Our target is a DJ-1/PfpI family protein from Mycoplasmopsis cynos: MRKNLKSINIIKQLYEKMNKKLVAICDAPNVLSEHKIIQNEKFSSYPTDWSSEYRTSNWTTELISKSNNKLYTGNSPYSSAKLAFMVIIEVFGYDVALKTYQIFAGSPDAKEIVL

We start from this 84-residue minibinder: QPEPTVERLSEDVRVFRDGNLVVTVERDEDGRVFPFFTLDDPSSADREGYARAFLLFALQSALGGFDAADREAVFDLATEVARQ

Predicted starting complex, target first:
């Protein structure tokens, strides 16, 4: 099944040309593979029926994948919190992530992130 | 610091920009919603606010399988949170 997404050129410019980090979960990484935004990078996604031909040798069933310090993908809604905190830690540092976690989890005295 | 922006490229495409964070949300012909997040390494002065906004977008995007009204409300809420 082909997706006619108008945003594809924007995403290509940011990811490929400007070398920005790209984060996607569930079915969205399959769309990225269909449009060859993901080419050789390891990625995780939801195994939808329509995407079987785009889940190639670099696809994995892992909950979360990180590739080349640029591509961060998750396979399900269940992966969303872990993926978000992984990116927050790597981009903004653990101290920022811990403060974010304390608010998110209602745990103002937490000394570590538990996901 | 630049103010966050939301651009409506069409009825089905919205691009949220806040410094180095770009969230592109698109609804396809079948009504499915696809959020894509791109970000640079940070130069933002408000790193905690940025991290919180990104977490909120990621969690709300995971809920994008709900009906269209719920998805639009989530998108509008995330925009409001990012502006705080």
């Amino acid at each position: 099944m082909r997706k006619n997404l108008k945003s594809i050129n924007i995403i290509k410019q940011l990811y490929e040309k400007m070398n920005k980090k790209l984060v996607a979960i569930c079915d969205a990484p399959n769309v990225l593979s269909e449009h060859k935004i993901i080419q050789n990078e390891k990625f995780s996604s939801y195994p939808t029926d329509w995407s079987s031909e785009y889940r190639t040798s670099n696809w994995t069933t892992e909950l979360i994948s990180k590739s080349n310090n640029k591509l961060y993908t998750g396979n399900s809604p269940y992966s969303s919190a872990k993926l978000a905190f992984m990116v927050i830690i790597e981009v903004f540092g653990y101290d920022v992530a811990l403060k974010t976690y304390q608010i998110f989890a209602g745990s103002p005295d937490a000394k570590e992130i538990v996901l | 610091q630049p103010e966050p922006t939301v651009e409506r490229l069409s009825e089905d495409v919205r691009v949220f920009r806040d410094g180095n964070l770009v969230v592109t949300v698109e609804r396809d012909e079948d009504g499915r919603v696809f959020p894509f997040f791109t970000l640079d390494d940070p130069s933002s002065a408000d790193r905690e606010g940025y991290a919180r906004a990104f977490l909120l977008f990621a969690l709300q995007s995971a809920l994008g399988g709900f009906d269209a009204a719920d998805r639009e409300a989530v998108f509008d809420l995330a925009t409001e949170v990012a502006r705080q």

Let's walk through the site. The binder's fourth strand pairs with a target strand at Lys21 and Val23. On one side, the binder's sheet covers target residues Ile11, Leu14, Val31 and Leu32. On the other, its first helix lies across a mostly hydrophobic surface that includes the target's Ala84, Ile88, Phe92 and Phe104.

All structures and binding outcomes here are computed, and none is measured. Each design is built on, and compared with, the best so far, which I call the template.

## Design 1: Tyr50→Asp

The predicted effect of Tyr50→Asp on binding is strongly favorable. Both side chains at this helix position rest against the target's Phe92, and binder Asn20 now joins them. Perhaps removing the bulky ring lets that loop approach. This becomes our template.

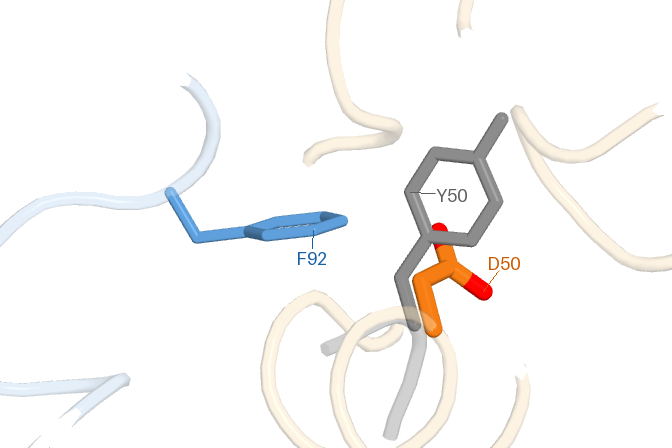
Tyr50→Asp beside target Phe92, with the old side chain gray, the new one orange and the target's residues blue. Here and below, any dashes link polar atoms that lie close in one sampled model; the text counts only contacts that most of the models share.

## Design 2: Leu9→Arg + Thr38→Tyr

We alter the binder by Leu9→Arg + Thr38→Tyr, and its predicted grip loosens sharply. In the template's sheet, Leu9 touches target Ile10, and Thr38 touches target Leu14 and Leu22. The variant cannot be placed reliably. Added charge or bulk on this hydrophobic surface could be responsible.

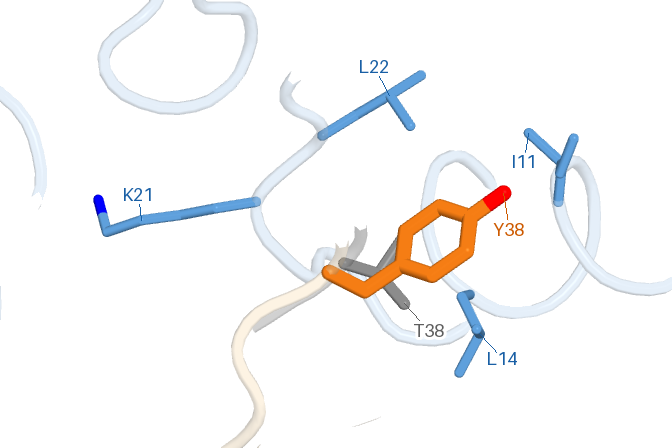
Thr38→Tyr with target Ile11, Leu14, Lys21 and Leu22.

## Design 3: Ala58→Asn

With Ala58→Asn, predicted affinity falls. The helix alanine only grazes target Ile25, Ser80 and Ala84. Asparagine reaches Ala84 properly, but may bury a polar amide without a partner. Elsewhere, binder Asp28 gains a salt bridge to target Arg2, while binder Asn20 leaves target Phe92.

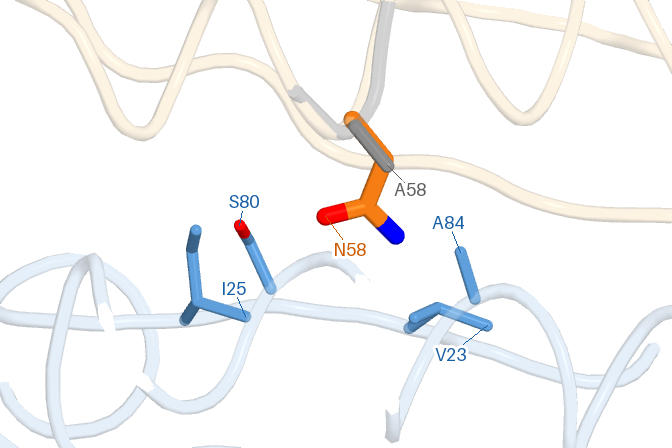
Ala58→Asn with target Val23, Ile25, Ser80 and Ala84.

## Design 4: Asn20→Asp

The effect of Asn20→Asp, judged against the template, is a large reduction in predicted binding. This loop residue leans on target Phe92, and the variant has no dependable pose. The shape hardly differs, so I suspect the added charge.

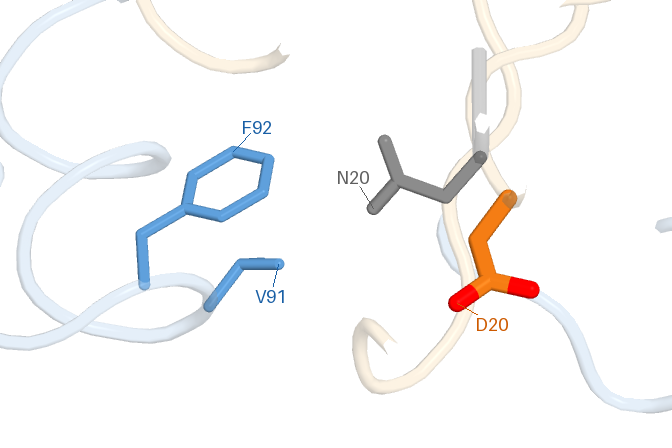
Asn20→Asp near target Val91 and Phe92.

## Design 5: Phe37→Tyr + Leu39→Pro

For Phe37→Tyr + Leu39→Pro, the prediction is probably a much worse binder. These positions make backbone hydrogen bonds to target Val23 and Lys21, respectively. Proline lacks an amide hydrogen and may break the strand pairing, but we have no trustworthy pose and cannot separate the changes.

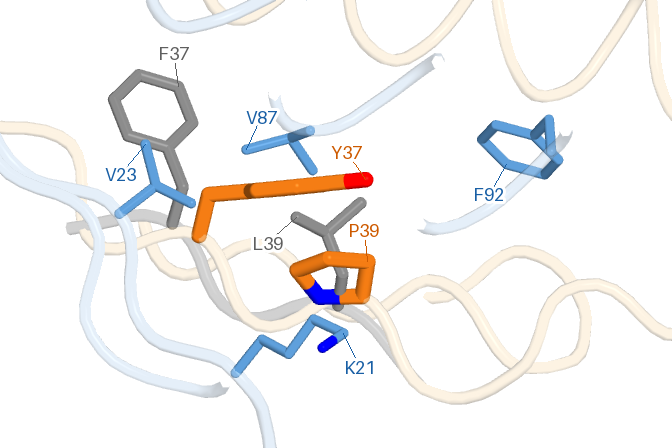
Phe37→Tyr + Leu39→Pro with target Lys21, Val23, Val87 and Phe92.

## Design 6: Phe54→Asn

Phe54→Asn comes out as strongly unfavorable for predicted binding. The ring projects from the helix onto target Val23, Ala84, Val87 and Ile88. A small polar side chain presumably cannot fill that hydrophobic patch, and the binder's placement becomes uncertain.

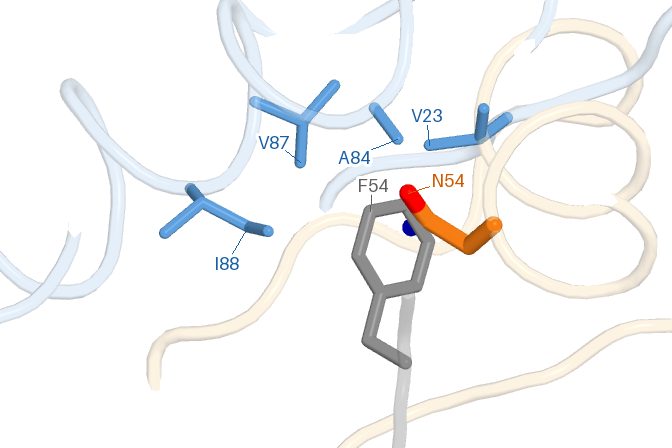
Phe54→Asn, laid onto the template's pose, with target Val23, Ala84, Val87 and Ile88.

## Design 7: Phe34→Met

We make Phe34→Met, and the modelled grip becomes much looser. On the fourth strand, phenylalanine covers target Asp27, Ala28 and Val31. Methionine loses Val31, and binder Asn20 slips off target Phe92. A flexible chain may cover this spot less well than a ring.

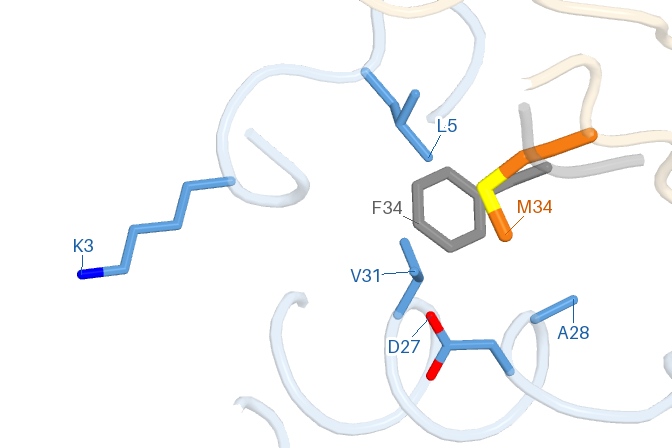
Phe34→Met with target Asp27, Ala28 and Val31.

## Design 8: Glu26→Leu + Gly65→Val

With Glu26→Leu + Gly65→Val, computed affinity drops steeply. Glu26, on the third strand, hydrogen-bonds to the target backbone at Lys6 and Ser7, and to the Ser7 side chain. Leucine merely touches Ser7. In a binder loop, Val65 finds a new contact with target Cys26. The lost hydrogen bonds are a plausible cause, though neither change is tested alone.

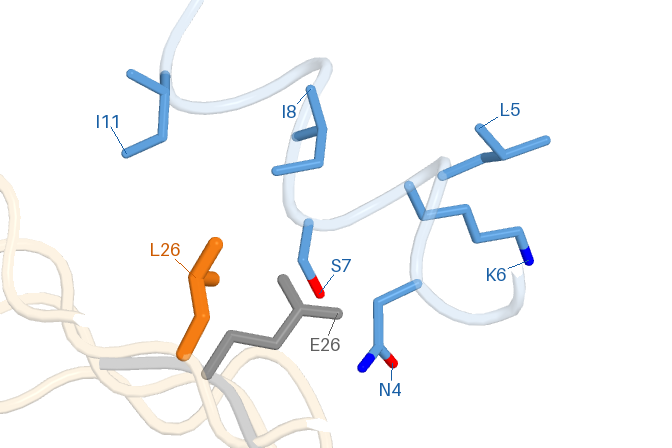
Glu26→Leu with target Leu5, Lys6 and Ser7.

## Design 9: Val22→Thr

Against the template, the effect of Val22→Thr is an improvement in predicted binding. Either residue on this third strand touches target Leu14, and nearby binder Thr24 now reaches target Ile10. The contacts don't show why a hydroxyl helps. We carry the change forward.

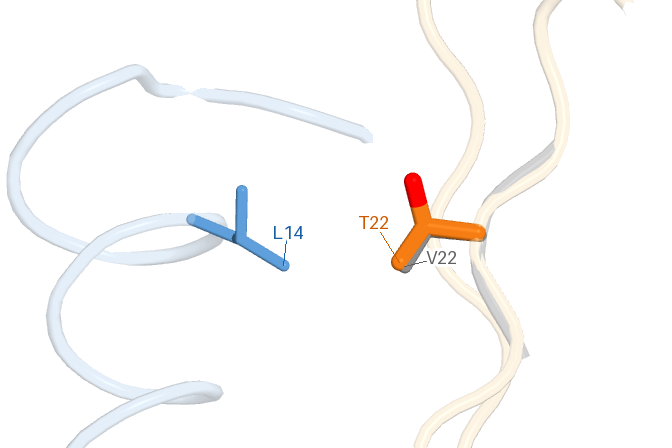
Val22→Thr beside target Leu14.

## Design 10: Phe36→Met

Phe36→Met probably gives a much worse binder, according to the prediction. From the fourth strand, the ring nestles among target Ile11, Ala28, Val31 and Leu32. Methionine gives up Val31, and binder Thr24 loses target Ile10. New contacts elsewhere apparently don't compensate.

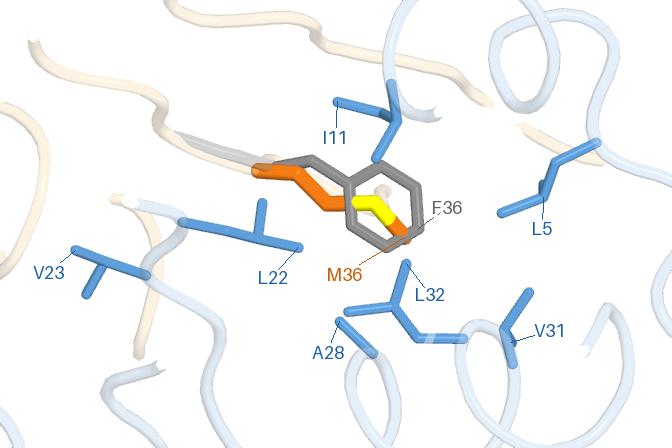
Phe36→Met with target Ile11, Ala28, Val31 and Leu32.

## Design 11: Ala51→Gly

The computed effect of Ala51→Gly on binding is highly unfavorable. Alanine presses against target Phe92, whereas glycine only skims that region. Removing the methyl probably costs both packing and helix stability.

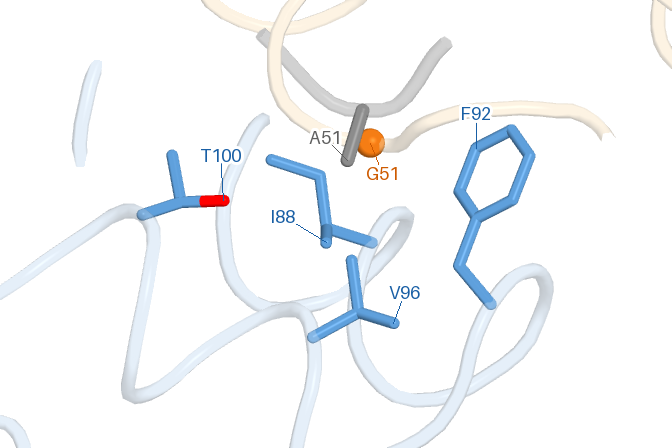
Ala51→Gly with target Ile88, Phe92, Val96 and Thr100.

## Design 12: Asp40→Asn

We alter a loop by Asp40→Asn, and the predicted grip loosens. Asparagine still lies against target Lys20, but the salt bridge is gone. Binder Phe66 gains a contact with target Asp27, yet the lost charge pairing seems to matter more.

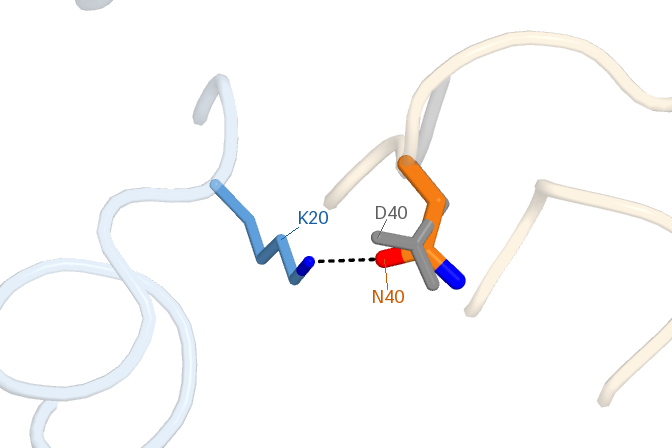
Asp40→Asn beside target Lys20.

## Design 13: Phe54→Lys

With Phe54→Lys, expected affinity falls a long way. Lysine abandons the ring's hydrophobic patch for target Val96, the pose shifts, and binder Glu48 loses its salt bridge to target Lys99. Together with the asparagine result, this suggests that the patch needs a nonpolar occupant.

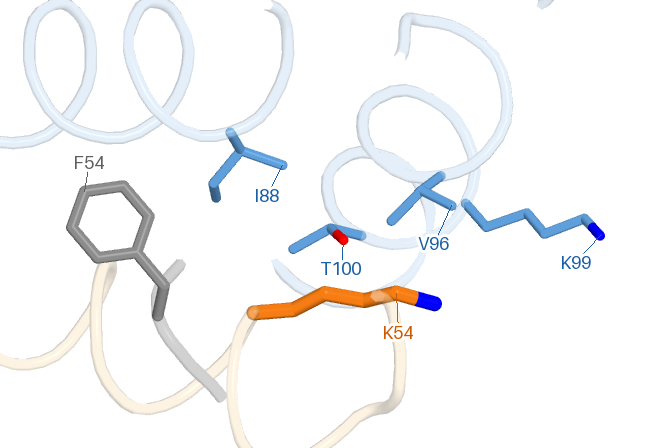
Phe54→Lys, with the old binder laid onto the new pose, near target Ile88, Val96, Lys99 and Thr100.

## Design 14: Phe36→Leu

Relative to the template, Phe36→Leu brings a large reduction in predicted binding. No reliable pose tells us what remains of the ring's contacts around target Ile11 and Leu32. Since methionine also fares badly, hydrophobicity alone seems insufficient, and the ring's size and shape probably count.

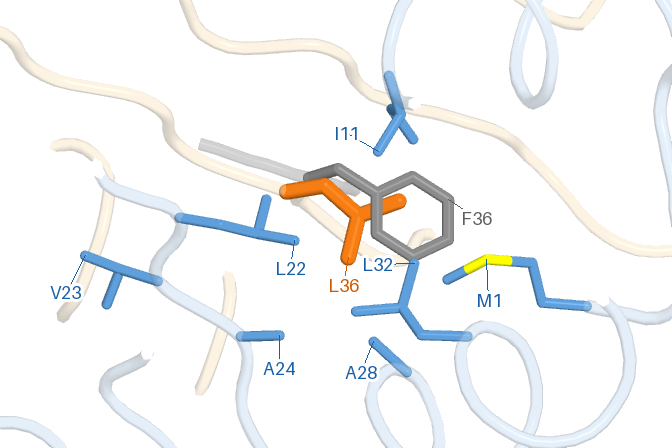
Phe36→Leu with target Ile11, Leu22, Ala28 and Leu32.

## Design 15: Phe34→His + Ala58→Val

For Phe34→His + Ala58→Val, the prediction is probably a better binder. Histidine loses target Asp27 but, unlike methionine, keeps target Val31. Valine settles onto target Ser80 and Ala84, which alanine only brushes, perhaps filling the gap without asparagine's polarity. Binder Val13 also gains a contact with target Lys6. We can't credit either change alone, and both enter the template.

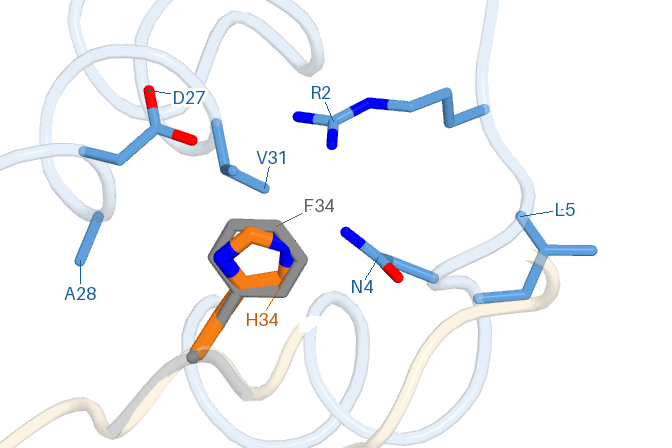
Phe34→His with target Asp27, Ala28 and Val31.

## Design 16: Arg47→Pro + Ala69→Asp

Arg47→Pro + Ala69→Asp is predicted to be unfavorable for binding. In the helix, Arg47 hydrogen-bonds to the backbone of target Phe92, and proline trades that for packing against target Phe92 and Val96. That trade may be the cost. Loop position 69 has no consistent target contact either way, but could act indirectly.

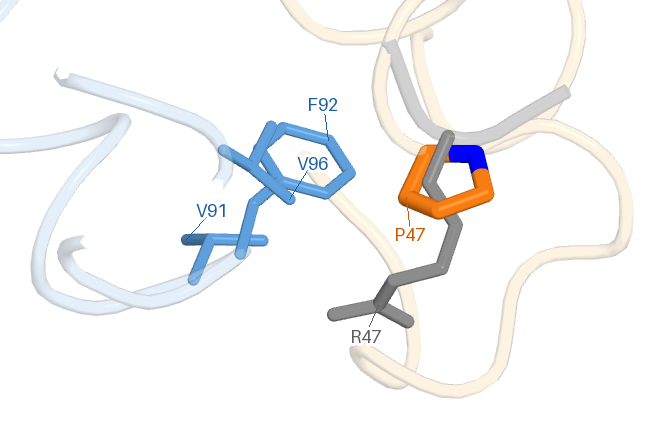
Arg47→Pro with target Val91, Phe92 and Val96.

## What this target wants

The best design overall is design 15: QPEPTVERLSEDVRVFRDGNLTVTVERDEDGRVHPFFTLDDPSSADREGDARAFLLFVLQSALGGFDAADREAVFDLATEVARQ

It carries Val22→Thr + Phe34→His + Tyr50→Asp + Ala58→Val, has a confidently modelled interface, and is predicted to bind far better than the start.

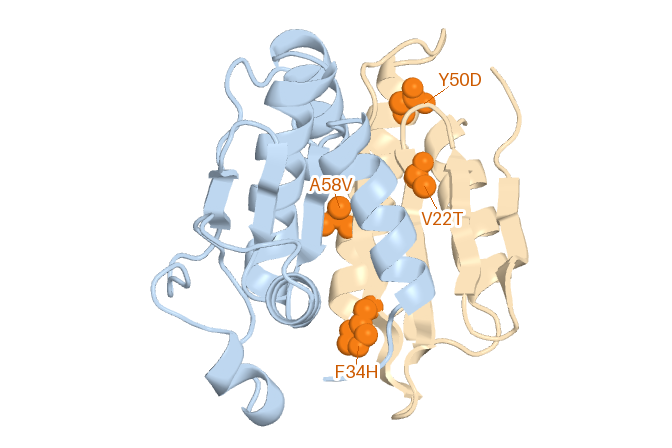
The final complex, with the target pale blue, the binder pale orange and side chains that differ from the start as orange spheres.

So what should you take away? The predictions favor a binder that pairs its backbone with the target strand at binder positions 37 and 39, flanked by large hydrophobic rings at 36 and 54. They favor a ring at 34 that reaches target Val31 and a compact nonpolar residue at 58, although histidine and valine are supported only together. Around target Phe92, they prefer the binder's Ala51, Asp50 and neutral Asn20, and on the sheet they prefer Thr22 to valine.

At the rim, they favor a negative charge at binder position 40 and, less certainly, the hydrogen bonds of Glu26 and Arg47. They argue against polar residues at 54, leucine or methionine at 36, methionine at 34, asparagine at 58 and glycine at 51. On the evidence of paired changes, be wary also of bulk at 38 and of proline at 39 or 47.